Target: DUF86 domain-containing protein

Target sequence: MRDNKLYLKDILDAMSAIERFVEGVDFENFKNNDEKSSAVIKKFEIIGEAAKNIPEDIRQMYPDVPWKEMSMFRDKLVHFYFGMKYEIIWATIKDVIPQLKPVIRKILDDLEAGK

Starting binder: GEEELEELEELLRELVELAFELIDKIFEAARKGKISLSEAFSLFRDVVIEVSETGDEYEEAVEKGPGEEEIEKLREKVEELIEAAKEKIEAFDQ

This is the structural model for those sequences.
Amino acid sequence: MRDNKLYLKDILDAMSAIERFVEGVDFENFKNNDEKSSAVIKKFEIIGEAAKNIPEDIRQMYPDVPWKEMSMFRDKLVHFYFGMKYEIIWATIKDVIPQLKPVIRKILDDLEAGK
Amino acid sequence: GEEELEELEELLRELVELAFELIDKIFEAARKGKISLSEAFSLFRDVVIEVSETGDEYEEAVEKGPGEEEIEKLREKVEELIEAAKEKIEAFDQ
Repeated sequence: MRDNKLYLKDILDAMSAIERFVEGVDFENFKNNDEKSSAVIKKFEIIGEAAKNIPEDIRQMYPDVPWKEMSMFRDKLVHFYFGMKYEIIWATIKDVIPQLKPVIRKILDDLEAGK
Repeated sequence: GEEELEELEELLRELVELAFELIDKIFEAARKGKISLSEAFSLFRDVVIEVSETGDEYEEAVEKGPGEEEIEKLREKVEELIEAAKEKIEAFDQ
């Protein structure tokens, strides 16, 4: 119970960090800024690792959440062929993170309210 | 040879661009309620895995120096993935 709130908070913090890292940044600047792109990649690794540690009982309580797909952020997303990974990572930042972050926040809010 | 690998790399870049577009379409459909968020993530996972594994095959081919038959099989696979991606994008545009 307590460890899943910690992992959920780690996921949210990493997503927020990604959003801050790319605020006002376009794809060309993201791809050509090694410090920024590497920082984002590290945050995706944190998300994927934290998602692997979410207990099965929580996963079953929220079966519509893509827990397996979030674990992929560590195992597949950062494993892409050089030069190709930036496009898929950028799509994940732009399209996936905004859809997933509110879902994770809702779960954390529910757990903090004692549900 | 090198010419065949260069042509294959061009096809891989096209596949990645289509994957990028397909991911946009998937999550637009989810935002509009046409598919569930769970379905969107499942489709997203499929796209990422297919592109990642195909890229890994290409990197191995470049590193090992593959025969003509191995290059041709990979090219055929990439062409099939490109066509499938185009069909899925068109389906979302309908």

All structures and binding effects here come from computation rather than measurement.

## Mutant 1: Y58F

Binder Tyr58, in helix 2, rests against target Tyr81. When Y58F is introduced into the starting design, predicted binding holds steady. The new ring meets target Phe82 instead, and binder Phe41, Phe44 and Val51 lose contact with target Glu69, Met72 and Phe80, respectively. The hydroxyl appears dispensable, but Tyr58 stays.

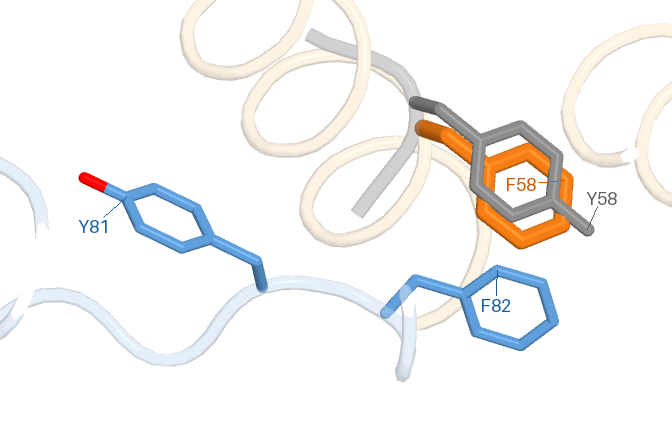
Y58F near target Tyr81 and Phe82, with the old side chain gray, the new one orange and target residues blue. In every panel, a dashed line is a polar contact in that particular model; the description keeps to bonds found in a majority of the models.

## Mutant 2: D56S

Binder Asp56, in helix 2, grazes target His79. Relative to the starting design, D56S is predicted to bind about the same. Serine brushes target Tyr81, and binder Phe20 picks up target Glu87. So peripheral a charge seems to matter little, and the mutation is set aside.

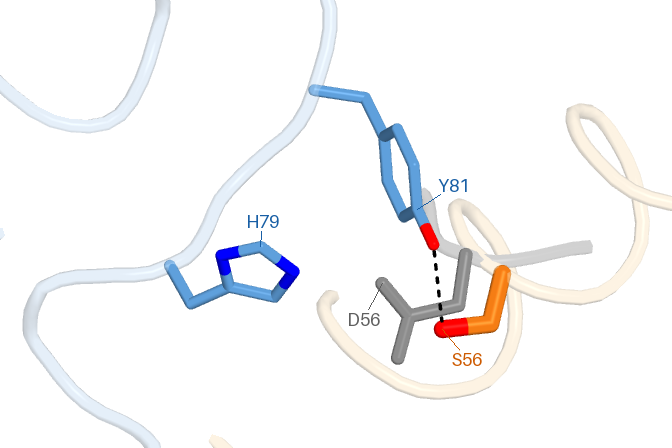
D56S with target His79 and Tyr81.

## Mutant 3: F44L

Binder Phe44, in helix 2, sits among target Met72, Phe73, Thr92 and Val96. The binder is modified through F44L, and its predicted affinity falls. No reliable bound arrangement emerges. Leucine is hydrophobic too, but presumably too small to fill this largely nonpolar patch as the ring does. Phe44 stays.

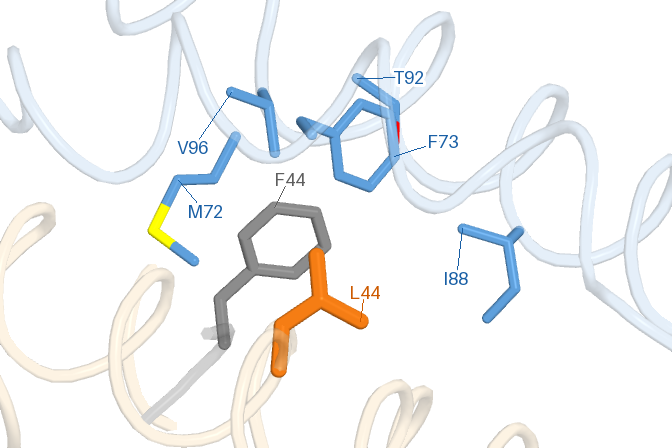
F44L with target Met72, Phe73, Ile88, Thr92 and Val96.

## Mutant 4: F27H

Binder Phe27, in helix 1, lies against target Asp95 and Val96. F27H on the binder: predicted binding sharply down versus the starting design. The mutant cannot be placed on the target with confidence. Histidine keeps a ring, but a smaller, polar one that probably makes a poor partner for valine. It is dropped.

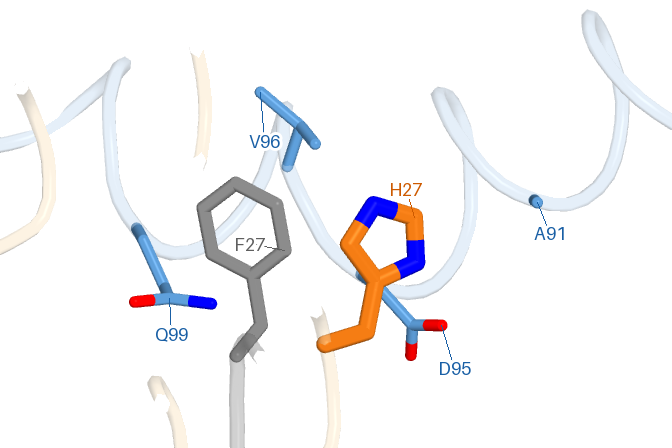
F27H with target Ala91, Asp95, Val96 and Gln99.

## Mutant 5: R13N, F27H, S42K, F44M

Binder Arg13 in helix 1 and Ser42 in helix 2 skim target Met84 and Glu69, respectively, while binder Phe27 and Phe44 flank target Val96. Together, R13N, F27H, S42K and F44M are expected to disfavor complex formation strongly. The binding geometry is again uncertain. F27H is costly alone and could account for this, so the others cannot be judged. None is kept.

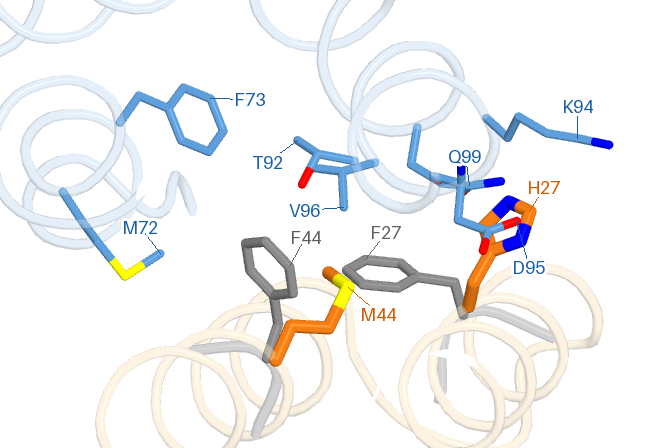
F27H and F44M, laid onto the earlier design's pose, with target Met72, Phe73, Thr92, Lys94, Asp95, Val96 and Gln99.

## Mutant 6: F20R

Binder Phe20, in helix 1, leans on target Trp90 and Ala91. Quick pass on F20R: it seems to help predicted binding. Arginine lies along target Glu87, and binder Val16 gains target Ile88. A long, positive side chain plausibly suits this acidic neighbor, although no salt bridge appears in this model. The mutant becomes the best design so far.

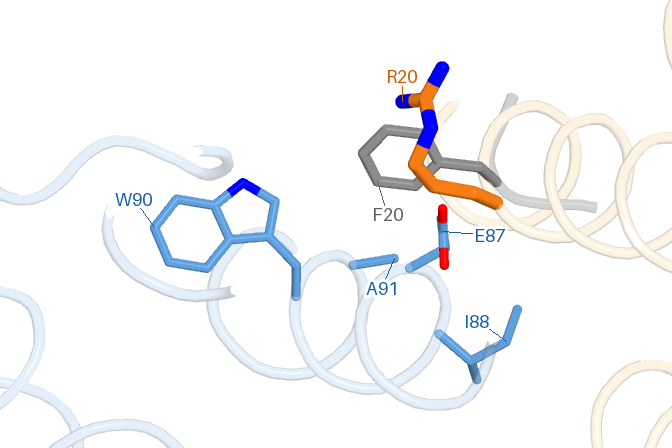
F20R with target Glu87, Ile88, Trp90 and Ala91.

## Mutant 7: R20I, V51F, S52K

Binder Arg20 contacts target Glu87, while binder Val51 and Ser52, in helix 2, both touch target Phe80. When R20I, V51F and S52K are introduced into the best design so far, predicted binding declines.

Those contacts persist, Lys52 also reaches target Lys76 and His79, and binder Phe27 gains a backbone hydrogen bond to target Gln99. However, binder Leu12, Val16 and Ile23 lose target Met84, Glu87 and Ala91, respectively. Removing the charge at 20, adding bulk at 51 or bringing two lysines together could each contribute. The set is discarded.

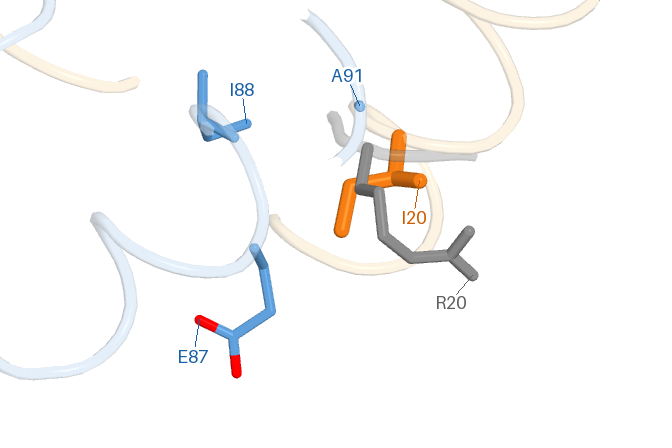
R20I with target Glu87, Ile88 and Ala91.

## Mutant 8: E9I, R13H, L37F, E59I

In binder helix 1, Glu9 grazes target Phe82 and Met84, and Arg13 grazes Phe82. In helix 2, Leu37 meets target Gln99 and Glu59 meets target Tyr81. Relative to the best design so far, the mutant with E9I, R13H, L37F and E59I is expected to bind about the same.

Ile9 settles against both its neighbors, His13 meets target Met84, and Phe37 and Ile59 keep the old partners. Binder Arg20 forms a salt bridge with target Glu87. The added contacts bring no evident net gain, and the set is not kept.

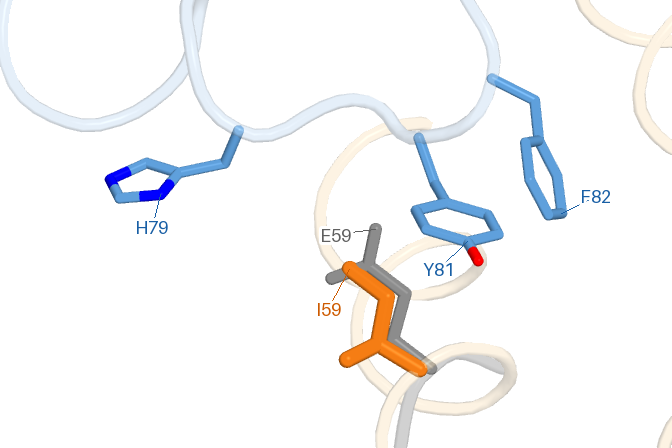
E59I with target His79, Tyr81 and Phe82.

## Mutant 9: S42K

Binder Ser42 makes only glancing contact with target Glu69. With the binder modified through S42K, its predicted affinity holds steady. Lysine is just as loosely engaged, and binder Leu12 loses target Met84. An opposite charge nearby apparently achieves little without closer pairing. Ser42 stays.

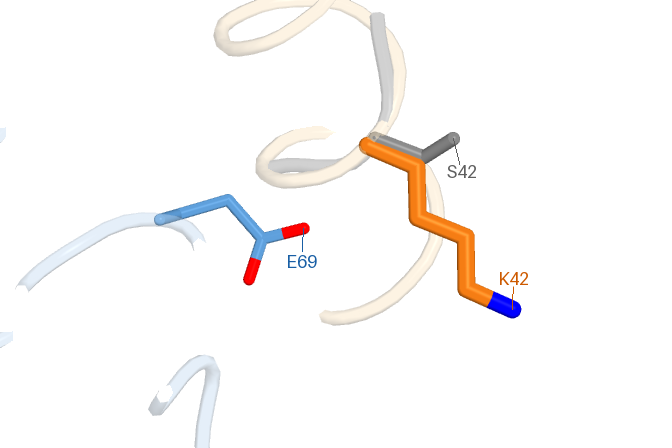
S42K with target Glu69.

## Mutant 10: I23Y, R45Y, I49F, V51A

Binder Ile23, in helix 1, touches target Ile88 and Ala91. In helix 2, Arg45 lies against target Glu69 and Met72, Ile49 skims target Met72 and Lys76, and Val51 meets target Phe80. I23Y, R45Y, I49F and V51A on the binder: predicted binding far down versus the best design so far.

No trustworthy complex emerges. The new rings may crowd the interface while alanine leaves a gap, but their effects cannot be separated. All are dropped.

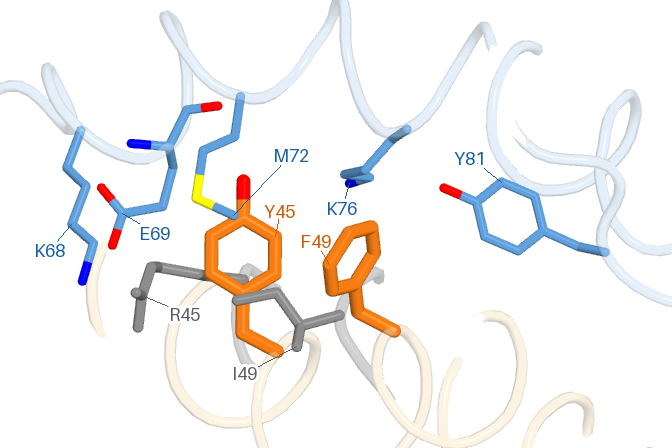
R45Y and I49F with target Lys68, Glu69, Met72, Lys76 and Tyr81.

## Mutant 11: L12M, V16A, L74E

In binder helix 1, Leu12 touches target Met84, and Val16 touches target Met84, Glu87 and Ile88. Binder Leu74, in helix 3, has no consistent target partner. L12M, V16A and L74E together are predicted to favor complex formation.

Met12 keeps Met84, Ala16 keeps Met84 and Glu87, and Glu74 remains unengaged. Binder Leu15 now reaches target Met84, while binder Arg20 gains target Ala91 and a salt bridge to Glu87. Less bulk at 16 may let helix 1 settle closer, though no mutation is isolated. This becomes the best design so far.

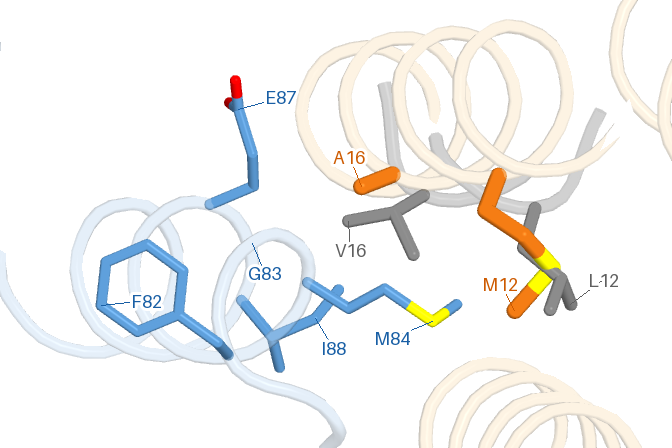
V16A and L12M with target Phe82, Gly83, Met84, Glu87 and Ile88.

## Mutant 12: E17R, A30Q, F41M, A91E

Binder Glu17, in helix 1, sits near the like charge of target Glu87. Binder Phe41, in helix 2, contacts target Pro66, Glu69, Val96 and Leu100. Binder Ala30 (helix 1) and Ala91 (helix 3) have no regular partners. Quick pass on E17R, A30Q, F41M and A91E: the set seems to help predicted binding.

Arg17 brushes target Glu87, Gln30 hydrogen-bonds to target Gln99, Met41 keeps the ring's partners, and Glu91 stays unengaged. Binder Leu37 and Val51 lose target Gln99 and Ile88, respectively. Relieved repulsion and the new hydrogen bond are both plausible contributors. The whole set is carried forward.

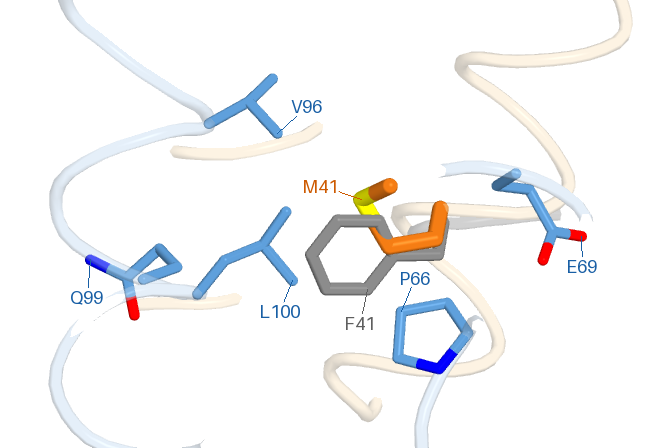
F41M with target Pro66, Glu69, Val96, Gln99 and Leu100.

## Mutant 13: I23V, L37E, M41R, F44L

Binder Ile23 touches target Ala91, and binder Leu37 skims target Gln99, Leu100 and Val103. Binder Met41 and Phe44 cover neighboring patches that share target Val96. When I23V, L37E, M41R and F44L are introduced into the best design so far, predicted binding declines steeply.

The binder adopts a different pose: Val23 meets target Glu87, Arg41 meets target Lys94, Leu44 meets target Trp90 and Ala91, and Glu37 has no lasting partner. Charging two nonpolar positions while shrinking Phe44 probably undermines the original fit. Nothing is kept.

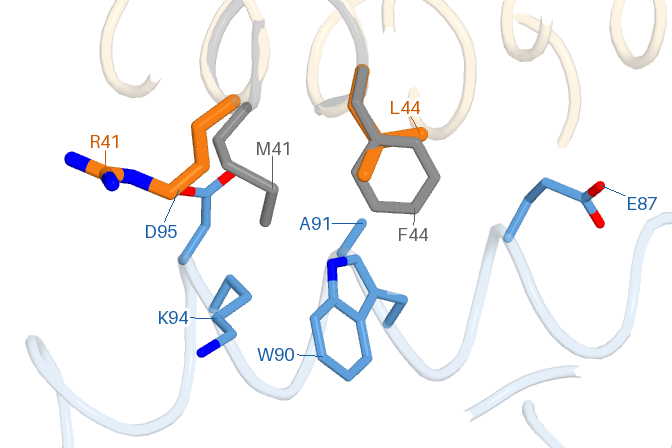
F44L and M41R, with the old binder laid onto the new pose, near target Glu87, Trp90, Ala91, Lys94 and Asp95.

## Mutant 14: R13P, R20L, E59Y

Binder Arg13 touches target Phe82, and binder Glu59 touches target Tyr81. Binder Arg20 lies against target Phe27, Glu87 and Trp90, with a salt bridge to Glu87. Relative to the best design so far, the mutant with R13P, R20L and E59Y is predicted to bind worse.

Pro13 disengages, Leu20 contacts target Met84 and Glu87 without the bridge, and Tyr59 keeps Tyr81. Helix 2 gains contacts with target Gln99 and Ile88, but binder Met12 and Leu15 lose target Met84, and Ala16 loses Glu87. Proline may distort helix 1, compounding the lost charge pair. The set is dropped.

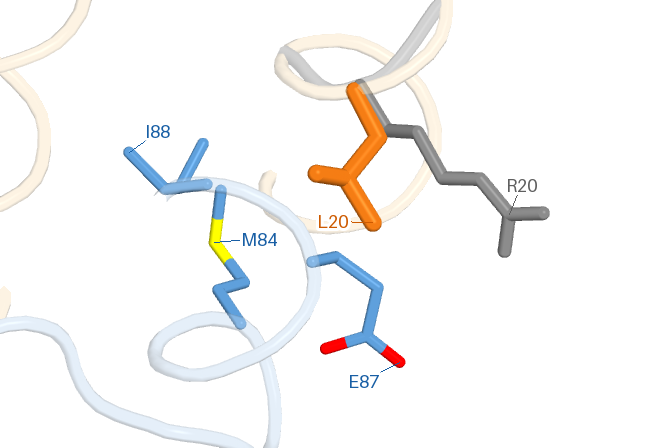
R20L, with the old binder laid onto the new pose, near target Met84, Glu87 and Ile88.

## Mutant 15: S52E

Binder Ser52 rests against target Phe80. The binder is modified through S52E, and its predicted affinity falls sharply. Glutamate forms a salt bridge with target Lys76 but gives up Phe80, while binder Leu37 regains target Gln99. Losing the ring may matter, though the contacts hardly explain so large a drop. Ser52 stays.

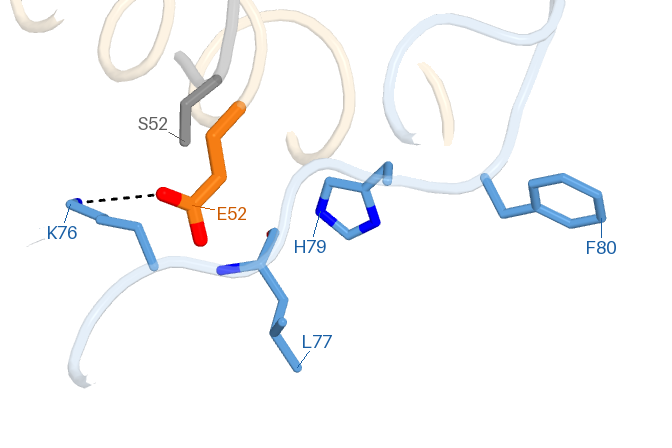
S52E with target Lys76, Leu77, His79 and Phe80.

## Mutant 16: D24K

Binder Asp24, in helix 1, sits close to target Asp95, another negative charge. D24K on the binder: predicted binding up versus the best design so far. Lysine lies against Asp95 without a defined salt bridge. Replacing repulsion with attraction is the likely benefit, and the mutation is carried forward.

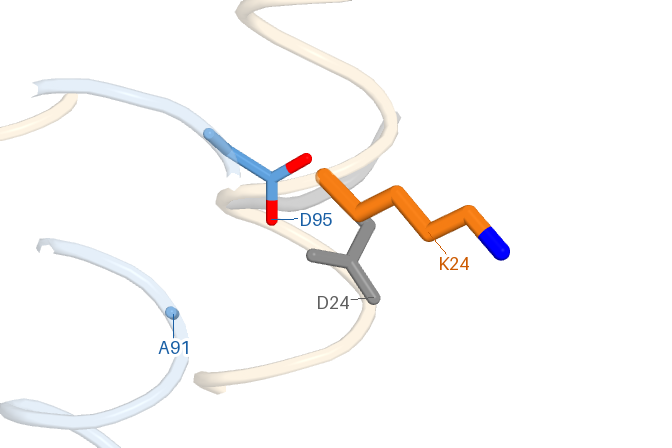
D24K with target Ala91 and Asp95.

## Mutant 17: E59Q

Binder Glu59 leans against target Tyr81. E59Q is expected to leave complex formation unaffected. Glutamine, similar in shape but neutral, makes the same contact, suggesting that it does not depend on charge. Glu59 is retained.

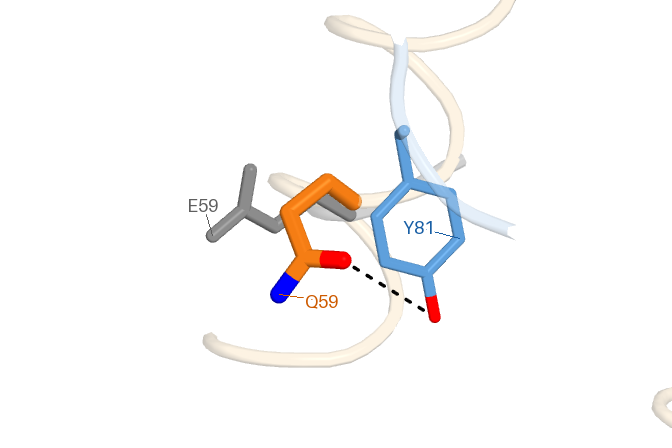
E59Q with target Tyr81.

## Mutant 18: T54I

Binder Thr54, in helix 2, has no persistent contact with the target. Quick pass on T54I: it seems neutral for predicted binding. Isoleucine only grazes target Met84, probably burying too little surface to matter. Thr54 stays.

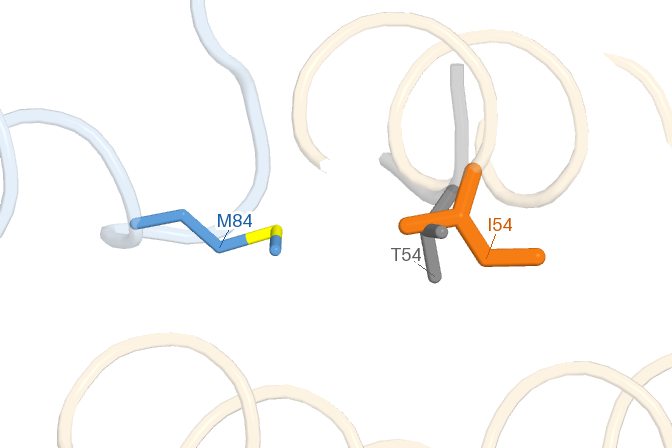
T54I with target Met84.

## Mutant 19: S52E

Binder Ser52 still touches target Phe80, now in a design carrying Lys24. When S52E is introduced into this best design so far, predicted binding holds steady. Glutamate again bridges to target Lys76 but this time keeps Phe80, and binder Arg13 contacts target Phe82. Retaining Phe80 may explain the milder result, though the contacts do not show how distant Lys24 would allow it. The mutation is not kept.

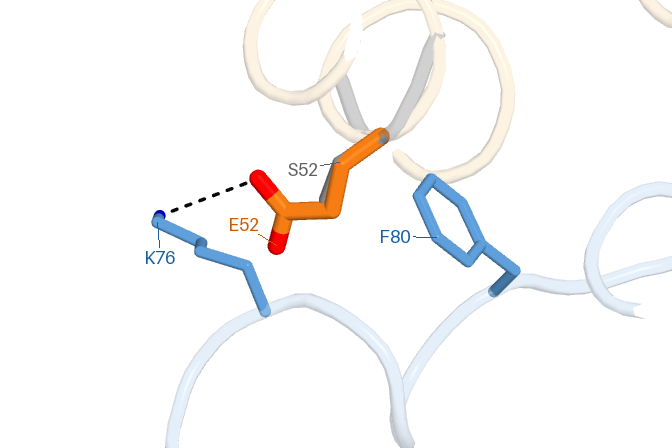
S52E with target Lys76 and Phe80.

## What the predictions favor

The overall best is mutant 16, carrying L12M, V16A, E17R, F20R, D24K, A30Q, F41M, L74E and A91E. It is predicted to bind far better than the starting design, with a confidently modelled interface.

Final binder: GEEELEELEELMRELARLARELIKKIFEAQRKGKISLSEAMSLFRDVVIEVSETGDEYEEAVEKGPGEEEIEKEREKVEELIEAAKEKIEEFDQ

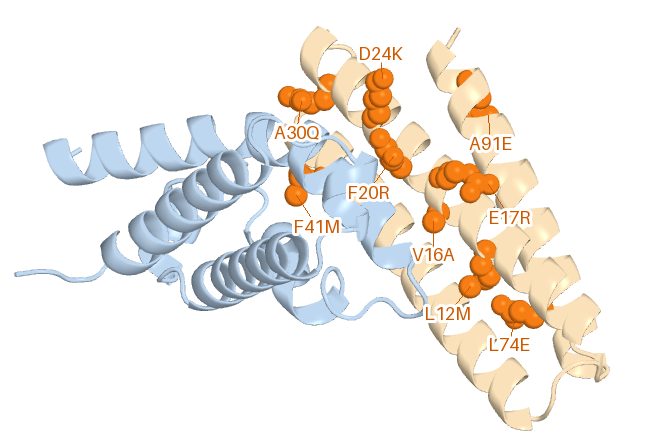
The whole final complex, with the target pale blue, the binder pale orange and side chains that differ from the start as orange spheres.

The predictions favor a nonpolar core with phenylalanine at binder 27, against target Asp95 and Val96, and at binder 44, against target Met72, Phe73, Thr92 and Val96. Around it, binder Met41 covers target Pro66 and Leu100, Ile23 meets target Ile88 and Ala91, and Val48, Val51 and Ser52 gather around target Phe80.

Along helix 1, they favor positive side chains facing the target's acids: Arg20 at Glu87 and Lys24 at Asp95, each supported by a single mutation. Binder Arg17 near target Glu87, Gln30 at target Gln99, and Met12 and Ala16 at target Met84 are supported only in combination. Binder positions 42, 54, 56, 58 and 59 tolerate the single mutations tried, without predicted gain.

The predictions argue against a smaller or more polar residue at binder 27 or 44, and against an acid facing target Asp95. Less directly, they disfavor replacing Arg20 with a nonpolar residue, charging positions 37 and 41, or putting proline in helix 1. Glutamate at 52 is neutral at best, even with its salt bridge to target Lys76.